# Shaping an antibody against TTE1452

The starting design is an antibody Fv that sits across a helix and the neighbouring loops of UPF0102 protein TTE1452, from Caldanaerobacter subterraneus subsp. tengcongensis.

Target: MKKVNKKTVGSVGEKIAAQYLSKKGYKILEKNFKCKIGEIDLIALYKNQIVFVEVKTRTSVNFGLPSEAVDFHKQQKIVKIAQVYIASSNFKQYQPRFDIIEVYLNPEKLTLEKVNHILNAF

Starting design: VH: QVQLVQSGAEVKKPGASVKVSCKASGYTFTSYHMNWVRQAPRQGLEWMGMINPQSGNTRYAQKFKDRVTMTRDTSTSTVYMELSSLRSEDTAVYYCARLGLWPPYFRIGYWGQGTLVTVSS VL: DIVMTQTPLSLSVTPGQPASISCRSSESLLSDDGDTFLYWYLHKPGQPPQLLIYLLSNRYSGVPDRFSGSGSGTDFTLKISRVEAEDVGVYYCMQLYKSPITFGGGTKVEIK

Backbone model:
Amino acid sequence: MKKVNKKTVGSVGEKIAAQYLSKKGYKILEKNFKCKIGEIDLIALYKNQIVFVEVKTRTSVNFGLPSEAVDFHKQQKIVKIAQVYIASSNFKQYQPRFDIIEVYLNPEKLTLEKVNHILNAF
Amino acid sequence: QVQLVQSGAEVKKPGASVKVSCKASGYTFTSYHMNWVRQAPRQGLEWMGMINPQSGNTRYAQKFKDRVTMTRDTSTSTVYMELSSLRSEDTAVYYCARLGLWPPYFRIGYWGQGTLVTVSS
Amino acid sequence: DIVMTQTPLSLSVTPGQPASISCRSSESLLSDDGDTFLYWYLHKPGQPPQLLIYLLSNRYSGVPDRFSGSGSGTDFTLKISRVEAEDVGVYYCMQLYKSPITFGGGTKVEIK
Repeated sequence: MKKVNKKTVGSVGEKIAAQYLSKKGYKILEKNFKCKIGEIDLIALYKNQIVFVEVKTRTSVNFGLPSEAVDFHKQQKIVKIAQVYIASSNFKQYQPRFDIIEVYLNPEKLTLEKVNHILNAF
Repeated sequence: QVQLVQSGAEVKKPGASVKVSCKASGYTFTSYHMNWVRQAPRQGLEWMGMINPQSGNTRYAQKFKDRVTMTRDTSTSTVYMELSSLRSEDTAVYYCARLGLWPPYFRIGYWGQGTLVTVSS
Repeated sequence: DIVMTQTPLSLSVTPGQPASISCRSSESLLSDDGDTFLYWYLHKPGQPPQLLIYLLSNRYSGVPDRFSGSGSGTDFTLKISRVEAEDVGVYYCMQLYKSPITFGGGTKVEIK
């Protein structure tokens, strides 16, 4: 029986998002990158872009708000963390991009129902 | 270098619609949300909504949700705001704007020149 | 929605004297990383709004140092240390903490 708690749901969603990006030709650089300011769920390369991804995992009935441009202060935090990553990396010449991936799971089975990838979400 | 240039003033009758354009230049159009803000005479500033030019996704203030439509044309780097079922209280100056500050990477604070829409019988 | 309440509605100020404008939010604008998502704009007749202060207390490029912002998570103040003729207009606080973006009702500043 699968555990149905917030941390397990989030981990499943992040794994699905990483697989989704890999199938689309992205090269995953980091999963759960952390610094003093906070963390970024996924960091990937795509052509000449370095892509910072916020993963939103949702289950039915008690869904959250639409992801795009709702919590501006959280998006700003992600931009700050991205600057930290770029400053310590070999990717300073890449064009930054900030995406949201929404992963919709069946709440009991944790099976994938839908992936919605929002490019340049912020 | 960044410029937001809006279409000219319009006079409309109640019940009509208006479509205001905002042409962007000097930056990568699809990388930043575009907002619409209005100011009626002797009133404050009022946010109407925003559009993601990359996806076309929109978010509208509840007050305007049933009457506003925001669209874009990426080939001309232009955003449009259409307001339908116009009333006299919709008389206002309408602005497109890149609002908020994303840290030093995204310099902002750019507004269009404004478009006066007058609704009169 | 976050409600932004500004006081006073208007100020009439002798040139060279200070002015103080208050803004209160219905929710905290303080993020857990320490930034406060409160902005001040000046709207002069015939011009688009001009950004003065971003993230509570930072002056935008080209803004004179007589303008300063301060506050807590819910209570904010814009101060003009010495009001000049060019400062005439309507001042708005704005929150960019979450959608929908909301403005205070405005404070008209005039020279007497």

Numbering is sequential along each chain. Antibody residues are marked heavy or light, and unmarked residues belong to the target. Every structure and change in binding here is predicted rather than measured.

Heavy CDR-H1 and CDR-H2 meet E68 and the L119–A121 loop, while CDR-H3 lies against the helix and nearby P96 and F98. The light chain surrounds F72 and H73 and pairs its aspartates with K77 and K80. Each round mutates the parent, the best design so far.

## Round 1

Heavy N57 hydrogen-bonds to E68, and heavy P104, in CDR-H3, grazes Q83. What is the expected binding outcome of heavy N57R/P104G?

Probably much improved binding, and the variant becomes the parent. The arginine leaves E68 to lie against I118, and the glycine skims Q76, V79 and Q83. Heavy M50, L99 and L101 gain contacts with the target's V70, F72 and F122, respectively. Glycine's flexibility may let CDR-H3 settle better, but neither mutation can be credited alone.

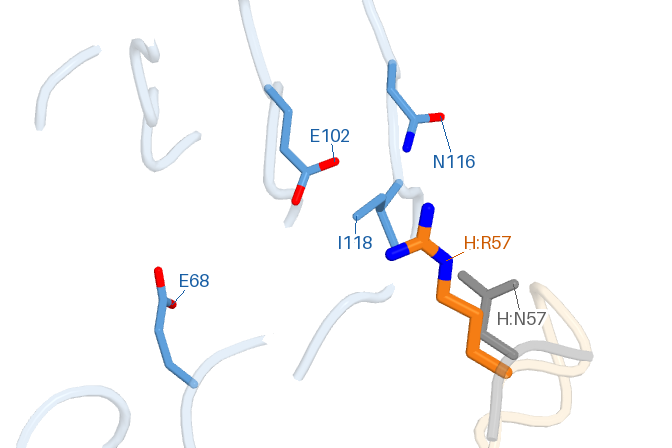
Heavy N57R near E68, E102 and I118, with the old side chain gray, the new one orange and target residues blue. In every panel, a dashed line is a polar contact in that particular model; only those that persist from model to model count as bonds in the text.

## Round 2

Heavy Q54 touches L119 and hydrogen-bonds to N120, heavy L101 rests on V79 and F122, and light F37 meets H73 and Q76. Does heavy Q54D/L101R with light F37L make the modelled association less stable?

No, it is predicted to become more stable, and all three mutations carry forward. Heavy D54 keeps the N120 bond, and light L37 keeps its predecessor's partners. Heavy R101 lies along F98 and F122 and hydrogen-bonds to the F122 backbone. Arginine plausibly suits this site because its hydrocarbon stem can cover aromatic rings while its tip donates hydrogen bonds, though its contribution is not isolated.

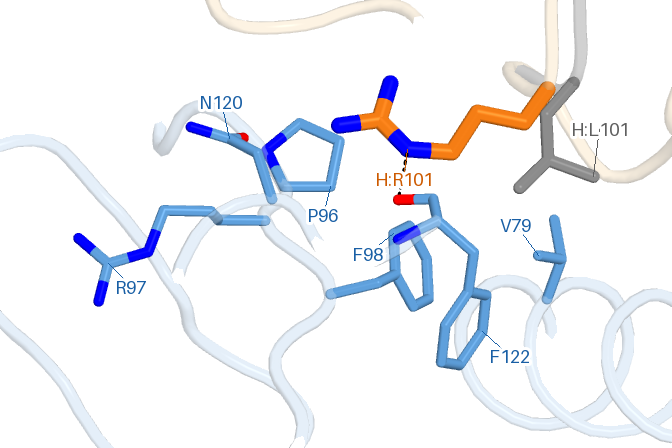
Heavy L101R among V79, F98, N120 and F122.

## Round 3

In CDR-H2, heavy M50 touches F72, heavy D54 bonds to N120 and heavy R57 covers I118. Is heavy M50V/D54L/R57Y predicted to bind more tightly or more loosely than the parent?

More loosely, by the prediction, so the parent stays. The leucine meets L119 and N120, and the tyrosine keeps I118 while bonding to N116, but the short valine finds no lasting partner. Losing methionine's reach to F72, aspartate's hydrogen bond or arginine's charge could each outweigh the gains.

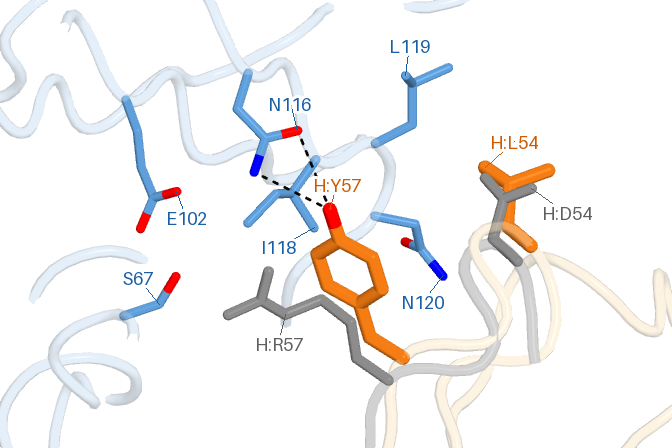
Heavy R57Y and D54L beside N116, I118, L119 and N120.

## Round 4

Heavy D54 bonds to N120. Heavy W102, which began beside F72, now spans V79, A82, Q83, I86, P96 and F98. Does heavy D54V/W102I leave binding intact?

No, predicted binding is severely impaired, and the variant is dropped. It cannot be placed reliably on the target, so its contacts are unknown. Isoleucine is probably too small for the broad, mostly nonpolar patch under the tryptophan, although the valine may also cost something.

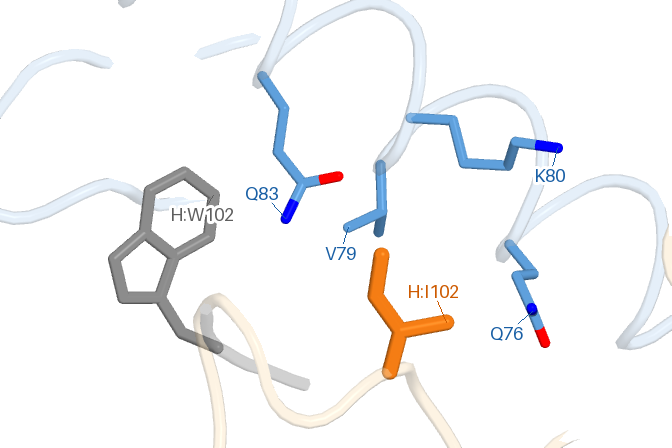
Heavy W102I with Q76, V79, K80 and Q83, the parent overlaid on the variant's pose.

## Round 5

Heavy R101 contacts F98 and F122, and heavy W102 covers the adjoining patch between helix and strand. Is heavy R101P/W102F expected to bind better than the parent, worse or the same?

Far worse in the prediction, with no dependable placement, and the parent stands. Proline restricts the loop and cannot donate arginine's hydrogen bond, while phenylalanine offers less surface than tryptophan. Either could unseat CDR-H3.

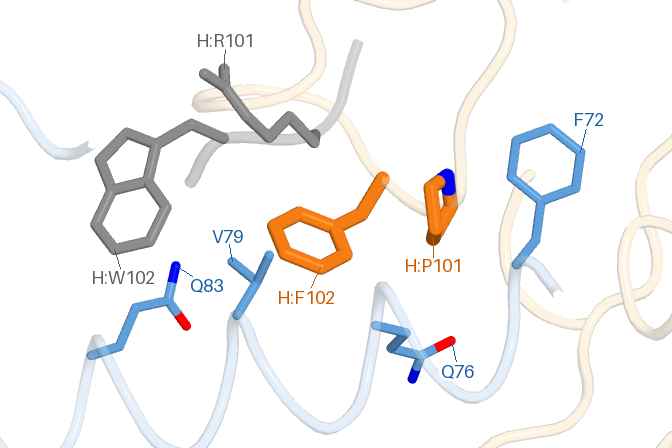
Heavy W102F and R101P with F72, Q76, V79 and Q83, the parent superimposed.

## Round 6

Heavy H33 bonds to the backbone of N120 and A121. In CDR-L3, light Y97 pairs its backbone with those of F72 and H73, and light K98 brushes V70–F72. True or false: heavy H33T with light Y97V/K98I would outperform the parent in computed binding.

False, it is predicted to underperform badly and is set aside. No trustworthy complex emerges to explain why. Valine and isoleucine branch close to the backbone and might disturb the CDR-L3 pairing, but the threonine's part is unknown.

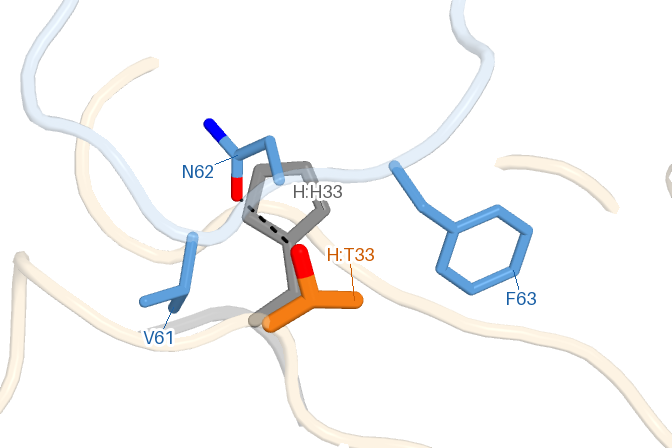
Heavy H33T with V61, N62 and F63, the parent overlaid on the variant's pose.

## Round 7

Heavy H33 holds the N120–A121 backbone, and light D33 forms a salt bridge with K80. What binding outcome is expected from heavy H33M with light D33Y?

Probably unchanged binding, so the parent is retained. The methionine only grazes A121. The tyrosine gives up the salt bridge, but lies along H73, Q76, K77 and K80 and bonds to the H73 backbone. Either gains offset losses, or the original polar contacts are worth little.

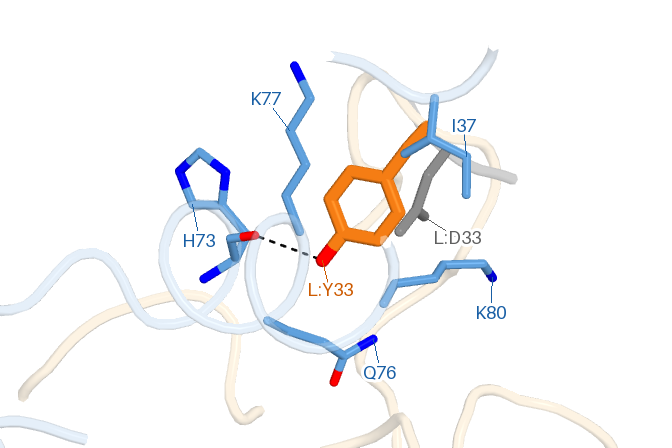
Light D33Y beside H73, Q76, K77 and K80.

## Round 8

Heavy H33 bonds to N120 and A121, and heavy P103 brushes Q83. Heavy F106 nestles among F72, Q75, Q76 and F122, its backbone bonded to Q76. Does heavy H33L/P103N/F106L make the association less stable?

Yes, the modelled association becomes much less stable, and the mutations are discarded. Heavy L33 hardly reaches Q75, and heavy N103 has no consistent partner. Heavy L106 still touches F72 and Q76 but loses Q75, F122 and the backbone bond. Leucine may underfill a site suited to a ring, and removing the proline may also loosen the loop.

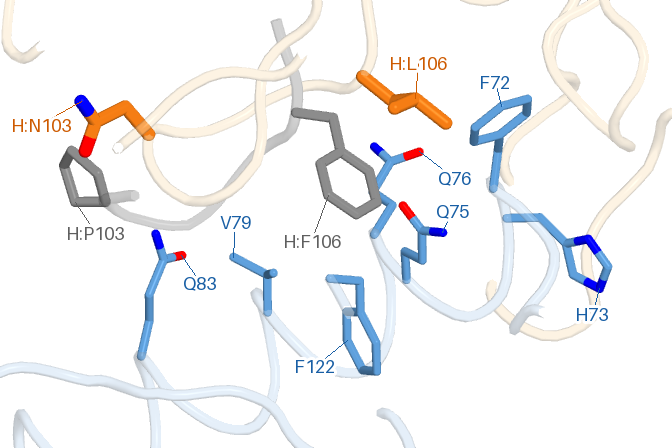
Heavy F106L and P103N with F72, Q75, Q76, Q83 and F122.

## Round 9

In CDR-H1, the backbone of heavy T30 bonds to N120, and heavy H33 bonds to the N120–A121 backbone. Is heavy T30R/H33V a tighter or a looser binder than the parent?

Slightly tighter, as computed, and it becomes the parent. Those hydrogen bonds disappear, leaving the arginine in faint contact with N120 and the valine with A121. Elsewhere, the backbone of heavy G104 bonds to Q83, light D33 meets K77 and light S99 meets F72. The mutated residues' own contacts do not explain the gain, which may reflect a small shift in seating.

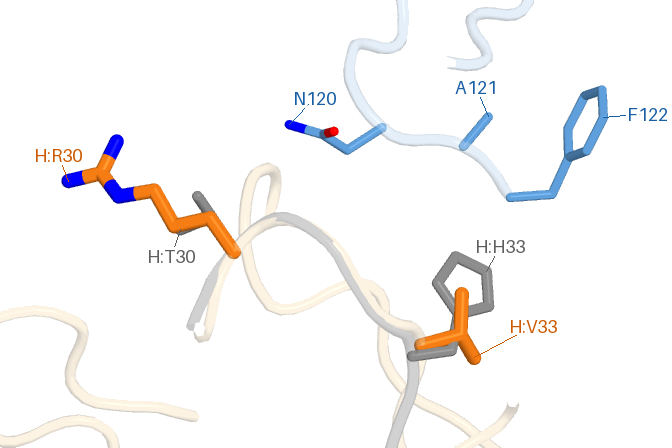
Heavy H33V and T30R near N120, A121 and F122.

## Round 10

Heavy V33 skims A121, light D32 lies against K77 in a salt bridge, and light Y97 rests on H73 while pairing with the F72–H73 backbone. Does heavy V33Y with light D32E/Y97M leave binding intact?

No, predicted binding suffers greatly, so the parent remains. The light chain keeps its salt bridge and backbone pairing, and heavy Y33 adds hydrogen bonds to E68 and the A121 backbone. However, heavy M50 loses V70, and heavy R57 loses both I118 and the salt bridge it makes with E102 in the parent. The bulky tyrosine may displace CDR-H2, buying new bonds at the expense of more useful contacts.

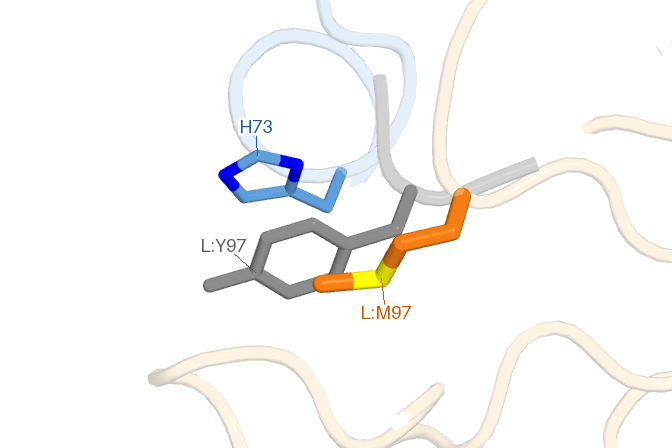
Light Y97M beside H73.

## Round 11

Heavy R101 touches V79, F98 and F122, and heavy W102 stretches from V79 and I86 to P96 and F98. Is heavy R101A/W102S better, worse or the same for binding?

It is predicted to be far worse and is not kept. Its position on the target is uncertain. Two small side chains replace two large ones, probably leaving this hydrophobic surface with little to hold it.

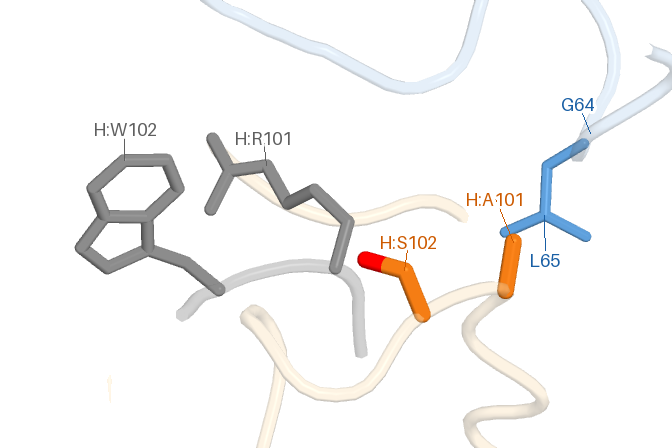
Heavy W102S and R101A with G64 and L65, the parent superimposed.

## Round 12

Heavy W102 covers its nonpolar patch, light Y97 rests on H73, and light S99 touches F72 and bonds to the V70 backbone through both backbone and side chain. True or false: heavy W102Y with light Y97W/S99G would outperform the parent.

False, its computed binding falls far short, and the parent stays. The modelled complex is too uncertain for contacts to be read. Tyrosine's hydroxyl may fit the nonpolar patch poorly, while glycine removes serine's hydroxyl and may slacken CDR-L3. These effects cannot be separated from that of the larger ring at light 97.

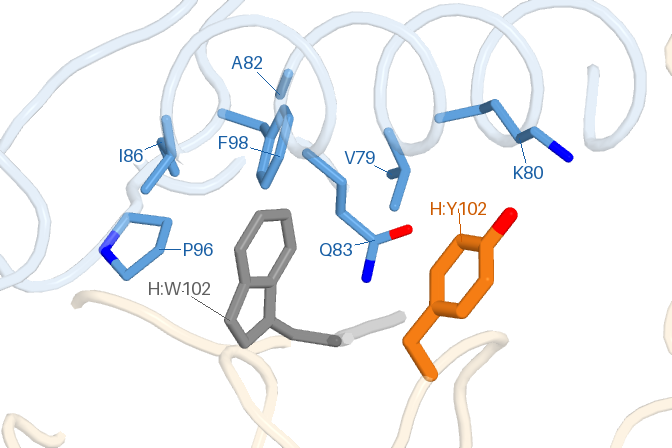
Heavy W102Y among V79, A82, Q83, I86, P96 and F98.

## Round 13

Heavy R57 forms a salt bridge with E102 and leans on I118. Light D35 forms one with K80 and hydrogen-bonds to Q76. What is the expected outcome of heavy R57L with light D35Q?

Probably diminished binding, so neither mutation is kept. The leucine preserves the I118 contact, but the glutamine only brushes Q76 and K80. Heavy W102 also slips off V79 and A82. Losing charge pairs on both chains is a likely cause, though their shares are unknown.

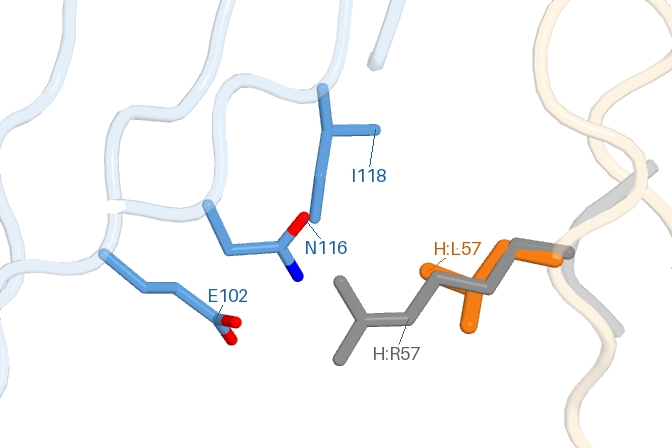
Heavy R57L near E102, N116 and I118.

## Round 14

Heavy R101 lies against V79, F98 and F122 and bonds to the F122 backbone, while light K98 just reaches V70–F72. Does heavy R101W with light K98M destabilize the association?

Yes, predicted stability drops sharply, and the parent holds. No convincing arrangement is found. Since the lysine makes so little contact, suspicion falls on the rigid tryptophan, which may not fit where a slender arginine does, but the methionine is not cleared.

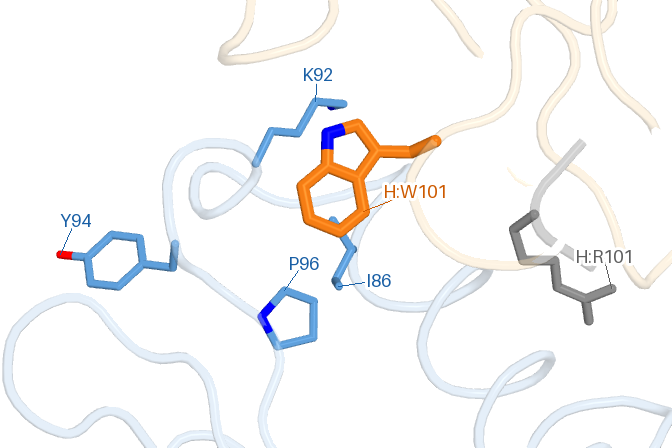
Heavy R101W with I86, K92, Y94 and P96, the parent overlaid on the variant's pose.

## Round 15

Heavy R30 grazes N120, and light S99 bonds to V70 and touches F72. Relative to the parent, is heavy R30T with light S99T a tighter or a looser binder?

Neither; predicted affinity about matches the parent's, and the parent is kept. Heavy T30 regains its backbone bond to N120, and light T99 reproduces serine's contacts, presumably because it retains a hydroxyl. The tie suggests that arginine at heavy 30 contributes little.

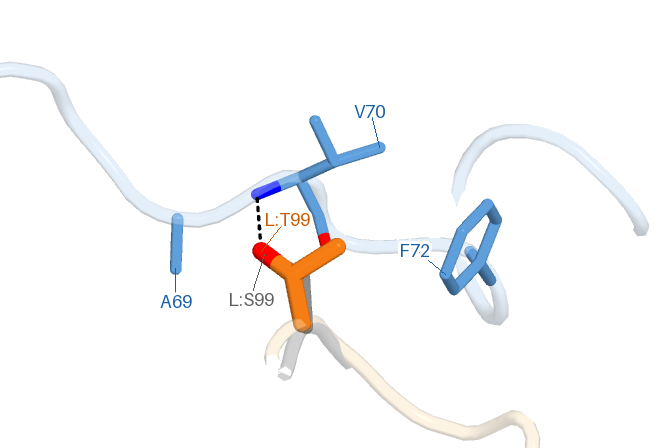
Light S99T beside A69, V70 and F72.

## Round 16

Heavy R57 engages E102 and I118, and heavy F106 sits among F72, Q75, Q76 and F122. Does heavy R57E/F106L leave binding intact?

No, modelled binding is greatly impaired, and the variant, which has no reliable placement, is dropped. Glutamate would probably repel E102, and leucine may again underfill the phenylalanine's site. Both readings agree with earlier rounds, though neither mutation is tested alone.

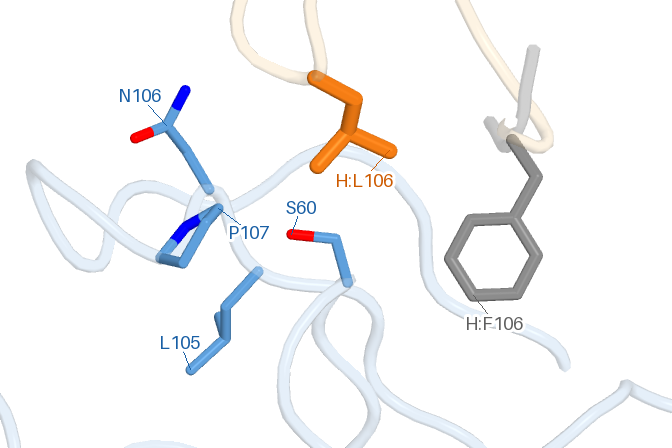
Heavy F106L with S60, L105, N106 and P107, the parent superimposed.

## What the target wants

The best design comes from round 9. It carries heavy T30R/H33V/Q54D/N57R/L101R/P104G and light F37L, and is predicted to bind far better than the start, with a confidently modelled interface.

Final design: VH: QVQLVQSGAEVKKPGASVKVSCKASGYTFRSYVMNWVRQAPRQGLEWMGMINPDSGRTRYAQKFKDRVTMTRDTSTSTVYMELSSLRSEDTAVYYCARLGRWPGYFRIGYWGQGTLVTVSS VL: DIVMTQTPLSLSVTPGQPASISCRSSESLLSDDGDTLLYWYLHKPGQPPQLLIYLLSNRYSGVPDRFSGSGSGTDFTLKISRVEAEDVGVYYCMQLYKSPITFGGGTKVEIK

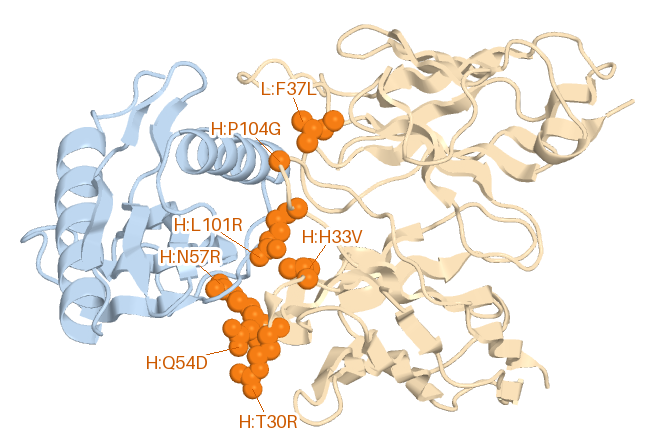
The final complex, with the target pale blue, the binder pale orange and side chains that differ from the start as orange spheres.

The predictions favor a CDR-H3 that covers the target's hydrophobic surface: tryptophan at heavy 102 over V79, I86 and P96, arginine at heavy 101 along F98 and F122, and phenylalanine at heavy 106 beside F72, perhaps helped by glycine at heavy 104. Around this core they favor a long nonpolar side chain at heavy 50 and complementary charges, with heavy R57 facing E102 and light D32 and D35 facing the target's K77 and K80. CDR-L3 does best paired with the V70–H73 backbone, with serine or threonine at light 99.

Heavy 30 and light 33 appear tolerant, and heavy 33 can do without its hydrogen bonds. Because the mutations come in groups, each preference is an inference. The predictions weigh against replacing heavy R101, shrinking heavy W102 or F106, putting tyrosine at heavy 33, and removing or reversing the charge at heavy 57.